Q: The target is the UPF0200 protein MmarC6_1392 from Methanococcus maripaludis: MKLIGITGMPGSGKSAITKLAEKYKIIVVSMGDVVRYETSKQGLRLNPENVGNTAVKLREIHGKEAIAVPCLNYVNEKYKCEDFVIIEGIRSIYEVNYLKKHAELDVIAIHSSPKTRFERLSGRNREDDSNDWNTFVERDERELNFSIGSVISLADYMVVNEGNYMDFMNDLENTFKKVINVI

The starting design is a 68-residue minibinder: MKLDEDDKKSLELMKRYLLNLLVKDRGYDEEKAKKFVEKYGLLFMLLMVIDEYEDSEEFKEYVREKLR

The two are predicted to dock like this:
Amino acid sequence: MKLIGITGMPGSGKSAITKLAEKYKIIVVSMGDVVRYETSKQGLRLNPENVGNTAVKLREIHGKEAIAVPCLNYVNEKYKCEDFVIIEGIRSIYEVNYLKKHAELDVIAIHSSPKTRFERLSGRNREDDSNDWNTFVERDERELNFSIGSVISLADYMVVNEGNYMDFMNDLENTFKKVINVI
Amino acid sequence: MKLDEDDKKSLELMKRYLLNLLVKDRGYDEEKAKKFVEKYGLLFMLLMVIDEYEDSEEFKEYVREKLR
Repeated sequence: MKLIGITGMPGSGKSAITKLAEKYKIIVVSMGDVVRYETSKQGLRLNPENVGNTAVKLREIHGKEAIAVPCLNYVNEKYKCEDFVIIEGIRSIYEVNYLKKHAELDVIAIHSSPKTRFERLSGRNREDDSNDWNTFVERDERELNFSIGSVISLADYMVVNEGNYMDFMNDLENTFKKVINVI
Repeated sequence: MKLDEDDKKSLELMKRYLLNLLVKDRGYDEEKAKKFVEKYGLLFMLLMVIDEYEDSEEFKEYVREKLR
């Protein structure tokens, strides 16, 4: 089984991978799915407090590799017969390093400029027309503090999403085909 | 949870971001938002590590209930 990591700054267009996953019948797992599974395994209801406290416990047990350890266990337990599994929402270099050490992983980074990402995120909240650039920059600072900049910079593949949607989808699919060896 | 220096920095960044999100982007009262951030900042730091949770309807509803 090979893992395919998807990463990118907020508003970069990472969700486009869902359409390709459906087309190629490949399972998508998020880090949030893993934590919710761990929460349910403890017999706890899925609410913000229980999920957040589970994340605390995983950090206490596994350190900076906190979610990657149970993520690999989850994928091996639930999807061991799958040829490929997409892991979305990887934002930490410690998680990439753990997964590459213990499994086959290729990382695809999706990049868009801050201006383009800001405009996309502003459009997503049509009912909330107050979109502050400084708050957007602080969101990016949060992501960079998680080390997503290292994940993007050290990714195995890079796809730019800065223009035409169909061009982006074609580039992403061509990259995806290389990763799954459809030749 | 024991916070190392990296975790303390992350928490301060999260508290600043979360306050500005609630007040500047979502129009909540500043004093209520400050109290929310002091009480729940660590929880939401951890939730936002695993997801872009601030965009979810669950987060929006949780904040609405706590601040209204």

Where do they meet?

A: The binder's first helix lies along the target's T135, E138, R139, R142 and N145. Its second helix covers target P48, G52 and V56 and reaches G32 and R91. An acidic binder loop follows, facing target K14, R36 and R139. All structures and binding effects here are computed, not measured.

Q: The first step is L47V. Is this variant predicted to bind more strongly than the start?

A: No, it appears comparable, so the start remains our baseline, the best design so far. L47, in the second helix, rests against target P48, V51 and G52. The shorter valine gives up P48 but keeps V51 and G52, which seems to be enough.

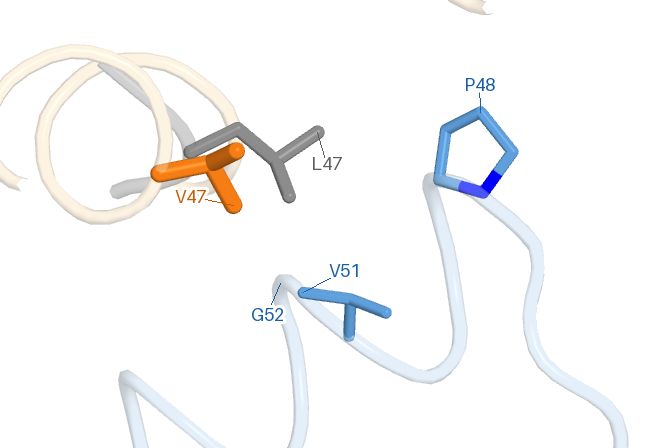
L47V beside target P48, V51 and G52, with the old side chain gray, the new one orange and target residues blue. These views use one predicted model apiece and draw its polar contacts as dashes; some don't hold up in repeat predictions, and the text doesn't count them.

Q: Give a verdict on K9T, S10N, Y53W and D55F together: tighter, looser or the same?

A: Far looser, by prediction, and the binder cannot be placed reliably. In the baseline, S10 hydrogen-bonds to target N145 and D55 pairs with target R124 and R139, while K9 and Y53 only graze the target. Trading that acid for a bulky, nonpolar ring could be costly, but no single change can be blamed.

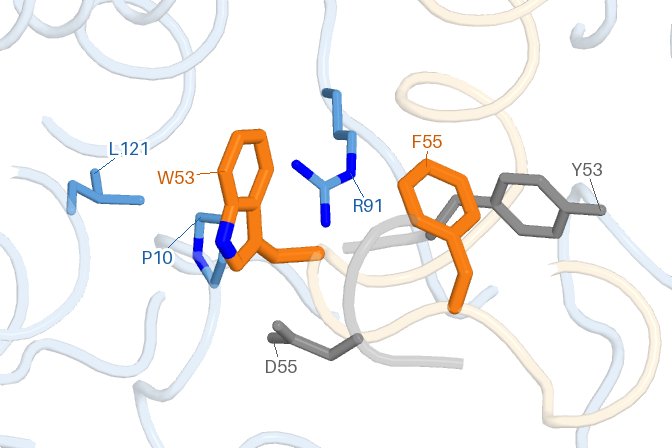
Y53W and D55F with target P10, R91 and L121, the old binder superimposed on the new pose.

Q: Do N20S and L46M leave binding better or worse than the baseline?

A: Better, as modelled, and this becomes the baseline. In the first helix, serine keeps asparagine's contact with target T135 and its hydrogen bond to E138. In the second, methionine touches target A55 as well as the V56 that leucine reaches. Its longer, flexible chain may fit that surface more closely, though either change could supply the gain.

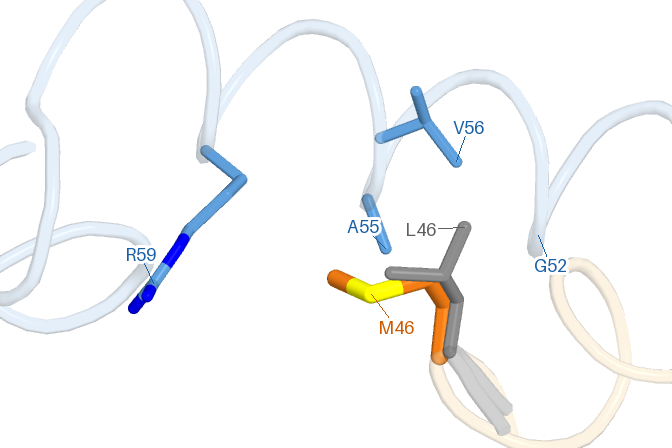
L46M with target G52, A55, V56 and R59.

Q: Imagine the baseline with only M14S and Y62F added. How would its affinity compare?

A: Predicted affinity is roughly unchanged, so the baseline stays. Binder M14 lies against target R142, which serine only brushes. In the third helix, F62 keeps tyrosine's contacts with target P48 and E49 but lacks the hydroxyl to hydrogen-bond with E49.

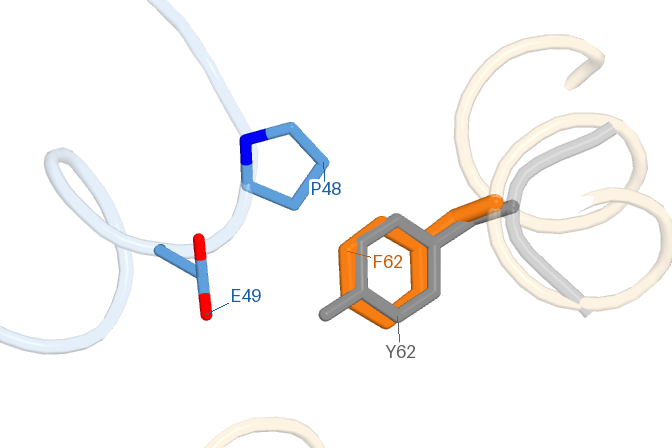
Y62F beside target P48 and E49.

Q: Is binding enhanced by Y62F alone?

A: No, it is predicted to be essentially unaltered, and the change is set aside. The ring again covers target P48 and E49 without the hydrogen bond. That bond seems to add little, perhaps because water can satisfy the glutamate just as well.

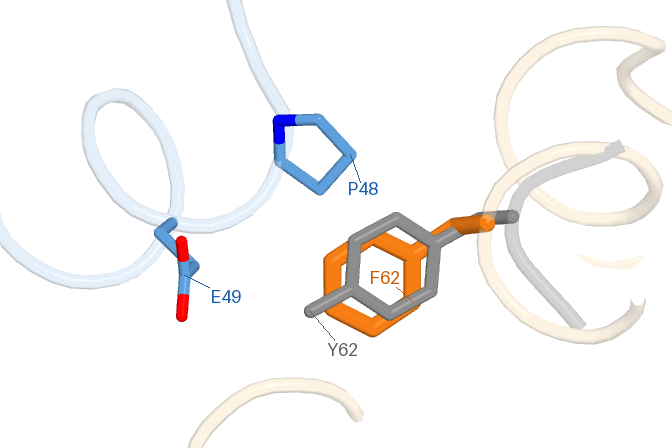
Y62F as a single change, with target P48 and E49.

Q: Is a variant with S20N and E52G predicted to bind more strongly?

A: No, it appears to bind slightly more weakly and is dropped. Asparagine makes the same contacts as serine with target T135 and E138. Glycine strips the binder's loop of E52's salt bridges to target K14 and R139 and its contact with P10, although binder D51 picks up K14. The small cost could come from either change.

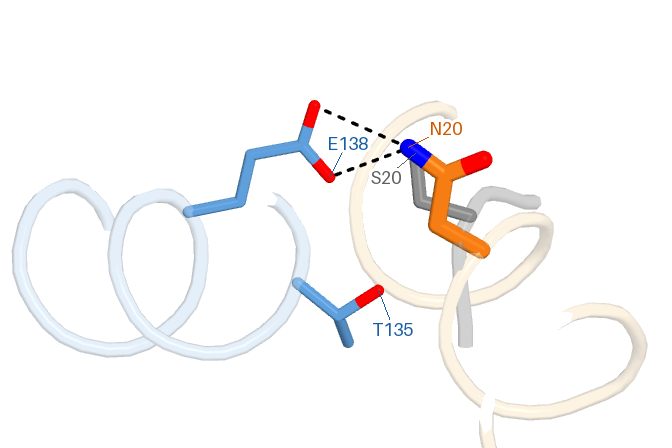
S20N with target T135 and E138.

Q: What is the verdict on M14S, K24R, D25V and Y62F: tighter, looser or the same?

A: Tighter in the prediction, and all four enter the baseline. At the end of the first helix, R24 adds a salt bridge to target D132, which lysine merely lies against. V25 loses aspartate's hydrogen bond to the D132 backbone but gains contact with target D129, keeping T135 and the backbone bond to S130. Since M14S and Y62F together look neutral, the gain probably involves position 24, 25 or both.

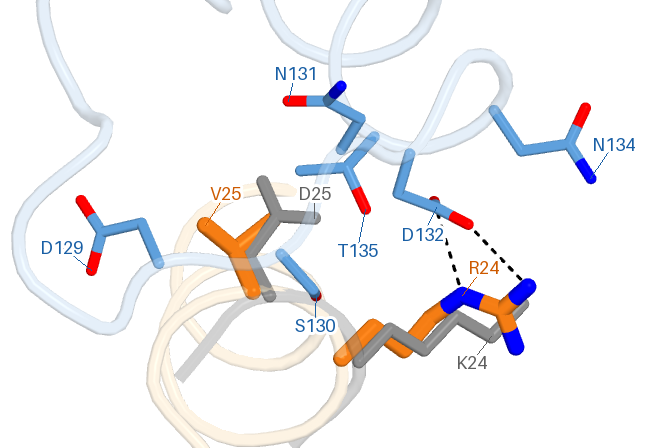
D25V and K24R with target D129, S130, D132 and T135.

Q: Tell me whether Y17D with D51V leaves binding better or worse.

A: Far worse, as computed, so neither is kept. Binder Y17 spreads across target T135, E138, R139 and R142. Aspartate pairs with R142 but covers less and brings a negative charge close to E138. In the loop, V51 keeps the backbone bond to target R91 but forfeits the salt bridge to R36. Both changes plausibly hurt.

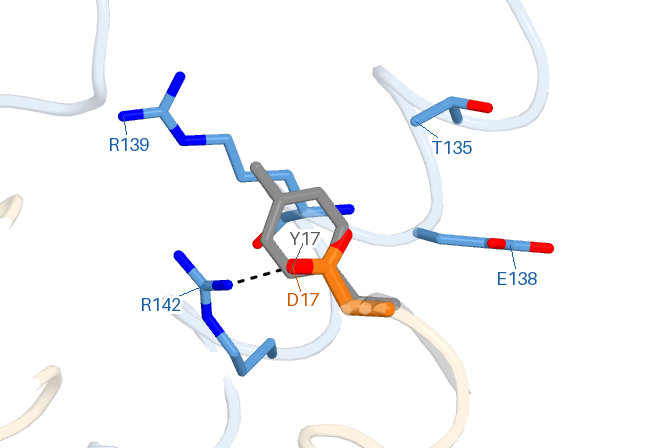
Y17D among target T135, E138, R139 and R142.

Q: Suppose the binder differs from the baseline only by M46V and M48E. How does affinity compare?

A: It is expected to be comparable, and the baseline holds. In the second helix, V46 touches target G52 and V56 instead of A55 and V56. E48 keeps the backbone bond to target R91 and adds a salt bridge to R142. Elsewhere, binder M1 loses target R59 and E60, so gains and losses may cancel.

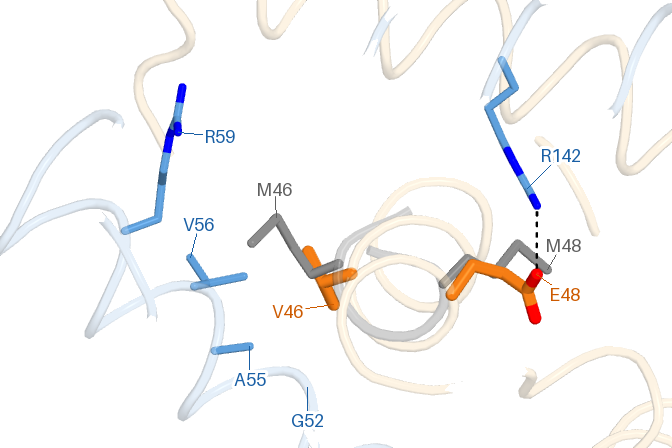
M46V and M48E with target G52, A55, V56, R59 and R142.

Q: Is binding enhanced by D7E, S14D, V25R and V49Q?

A: No, modelled binding is essentially unaltered, and none is carried forward. E7 preserves the salt bridge to target R59, D14 forms one with target R142, and R25 forms one with target D129 while leaving T135. Q49 keeps target F146 and also reaches I67. The added charge pairs may only repay the cost of shedding water.

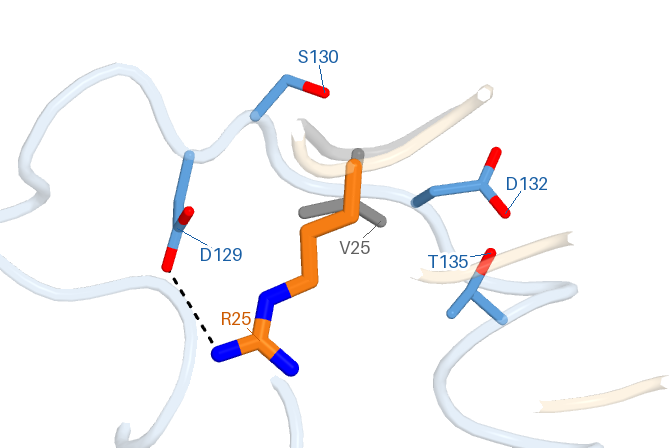
V25R with target D129, S130, D132 and T135.

Q: Is the M48A variant predicted to bind more strongly?

A: Yes, it appears to, and it becomes the baseline. Alanine gives up methionine's contact with target R142 and keeps the backbone hydrogen bond to R91. Elsewhere, binder K66 gains a salt bridge to target E49, while binder D55 loses one to target R124. The contacts offer no clear explanation, but a small, helix-favoring residue may let the second helix settle more easily.

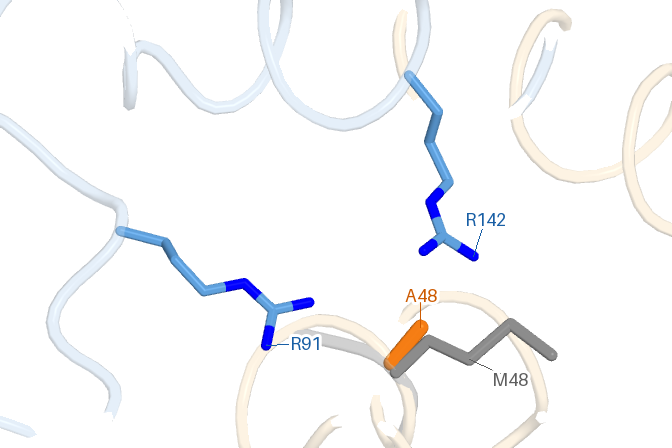
M48A beside target R91 and R142.

Q: Tighter, looser or the same with M46V and D51Q?

A: The same, by prediction, so the baseline stands. Valine keeps target A55 and V56 and exchanges R59 for G52. Q51 replaces the salt bridge to target R36 with a hydrogen bond and loses the backbone bond to R91. This suggests that a neutral polar partner can serve R36.

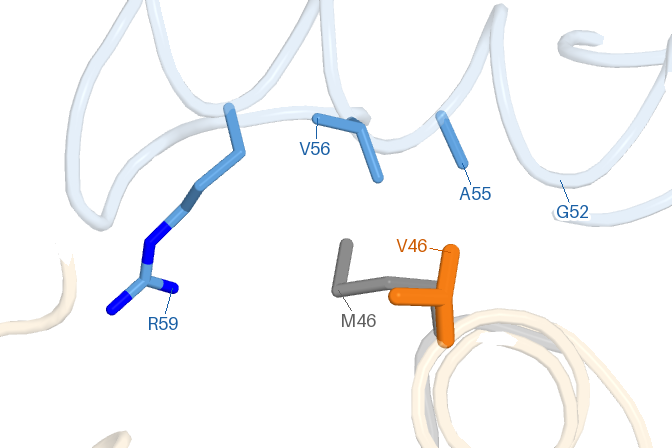
M46V with target G52, A55, V56 and R59.

Q: With D4S, D7E, A48S and E52G, does the binder hold the target better or worse than the baseline does?

A: Neither; computed binding looks about equal, and the baseline is unchanged. Binder S4 and G52 lose salt bridges to target K64 and K14, respectively, while E7 maintains the one to R59. S48, still small, keeps the backbone bond to target R91, hydrogen-bonds to R142 and touches F146. Either the lost pairs matter little or the new contacts compensate.

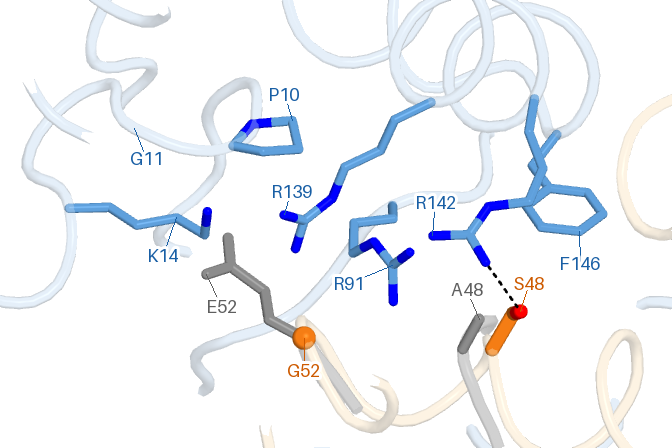
A48S and E52G with target K14, R91, R139, R142 and F146.

Q: Picture the baseline with just R24H. How would affinity compare?

A: It is predicted to be roughly unchanged, and arginine stays. Histidine still leans on target D132 but makes no salt bridge. Contact with that target loop may therefore be sufficient without a full positive charge.

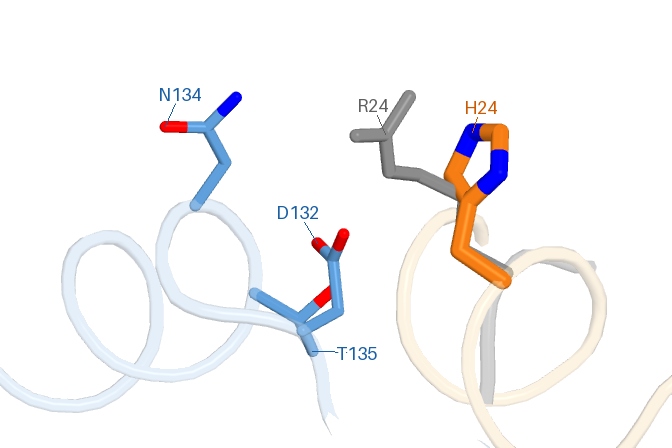
R24H with target D132, N134 and T135.

Q: Is binding enhanced by S10Y, L47A, D51E and E54Q?

A: No, it is predicted to be greatly diminished, with no dependable binding position, and the set is dropped. In the baseline, S10 sits against target N145 and F146, L47 covers target P48, V51 and G52, D51 pairs with target R36, and E54 with target R139 and R142. Crowding by tyrosine, a gap left by alanine and disturbed charge pairs are all possible causes.

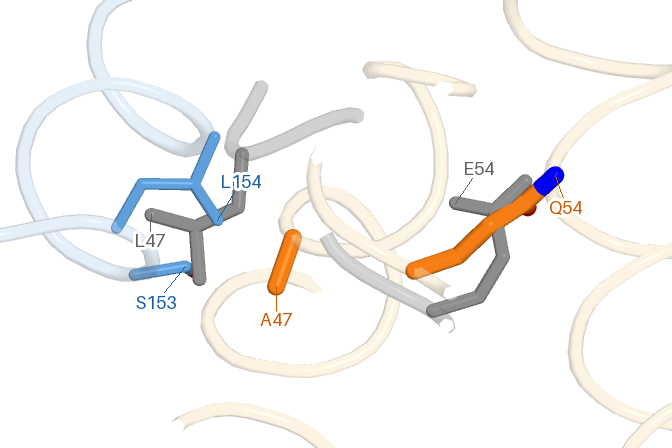
L47A and E54Q with target S153 and L154, the old binder superimposed on the new pose.

Q: Is M45I predicted to strengthen binding?

A: No, it appears to weaken it, so methionine stays. Both side chains reach target F146 from the second helix, but with isoleucine, binder S10 loses F146 and binder M1 loses target V56. Isoleucine branches close to the backbone and may shift the neighboring packing, where flexible methionine can adapt.

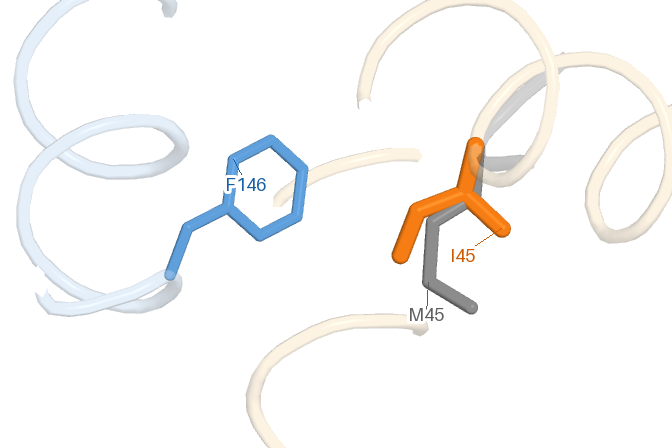
M45I beside target F146.

Q: Your verdict on V25E: tighter, looser or the same?

A: The same, as modelled, and valine remains. Glutamate keeps the backbone bond to target S130 and the contact with T135, and adds a hydrogen bond to the D132 backbone. With no net gain from that, position 25 seems tolerant of quite different side chains.

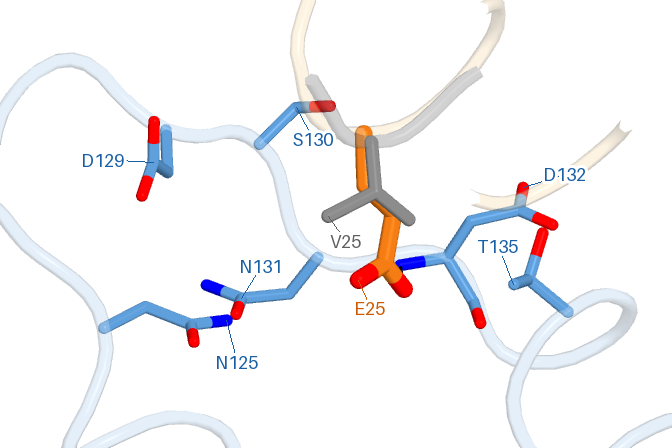
V25E with target D129, S130, D132 and T135.

Q: Tell me whether S20K and K66H leave binding better or worse.

A: Worse in the prediction, so neither is adopted. K20 forms a salt bridge with target E138 in place of serine's hydrogen bond, but nearby binder R24 loses its bridge to target D132. In the third helix, H66 loses lysine's pairing with target E49. Bulk at position 20 may contribute, though the two effects are not separated.

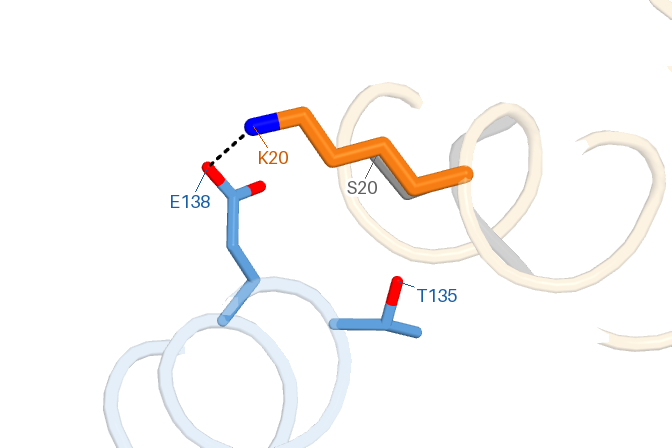
S20K beside target T135 and E138.

Q: Imagine adding only Y40F and E52L. How would affinity compare?

A: Predicted affinity is lower, and the baseline stays. Either ring at position 40 hardly reaches target E49. L52 abandons the salt bridge to target K14 and lies against G32 and R36, while binder V25 loses its backbone bond to target S130. Since variants with glycine at 52 suffer little or not at all, nonpolar bulk may be more troublesome than lost charge, though Y40F could contribute.

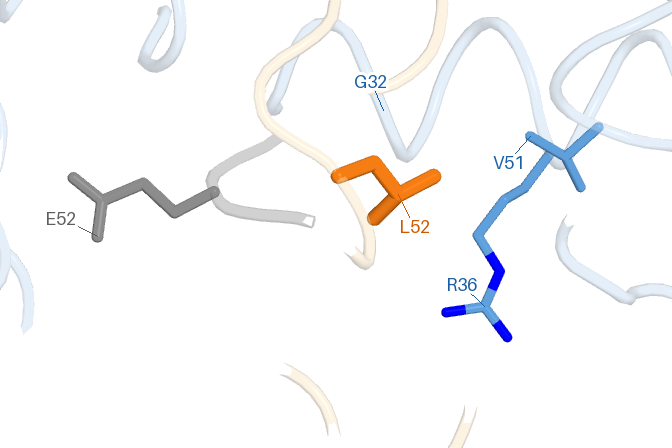
E52L with target G32, R36 and V51, the old binder superimposed on the new pose.

Q: Which design ranks best overall?

A: The one carrying M14S, N20S, K24R, D25V, L46M, M48A and Y62F. It is predicted to bind far better than the start, with a confidently modelled interface: MKLDEDDKKSLELSKRYLLSLLVRVRGYDEEKAKKFVEKYGLLFMMLAVIDEYEDSEEFKEFVREKLR

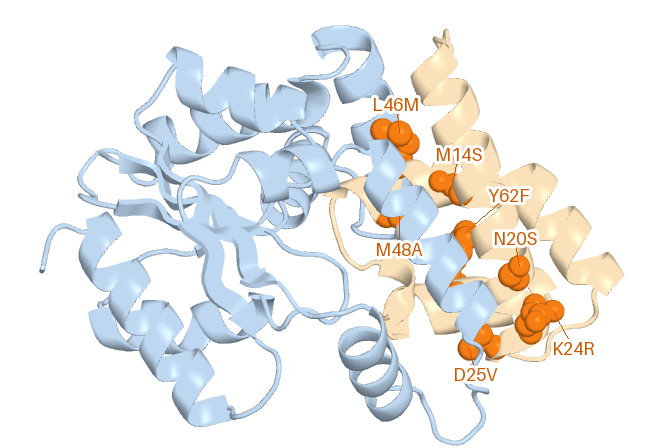
The whole final complex, with the target pale blue, the binder pale orange and side chains that differ from the start as orange spheres.

Q: What does this target want from a binder?

A: The predictions favor a first helix with aromatic Y17 across target T135, E138, R139 and R142, and small polar residues at 10 and 20. In the second helix they favor nonpolar side chains at 46, 47 and 50, against the target surfaces around V56, G52 and G32. Single changes give the clearest evidence: methionine over isoleucine at 45, beside target F146, and alanine over methionine at 48, beside target R91.

They also favor a polar, largely acidic loop from 51 to 55, facing target K14, R36, R139 and R142. Binder positions 14, 24, 25 and 62 allow some variety, and extra salt bridges are no guarantee of improvement. With less certainty, because these changes come in groups, the predictions argue against an acid at 17, bulk at 10 or 20, alanine at 47, and sizeable nonpolar residues in place of the loop's acids.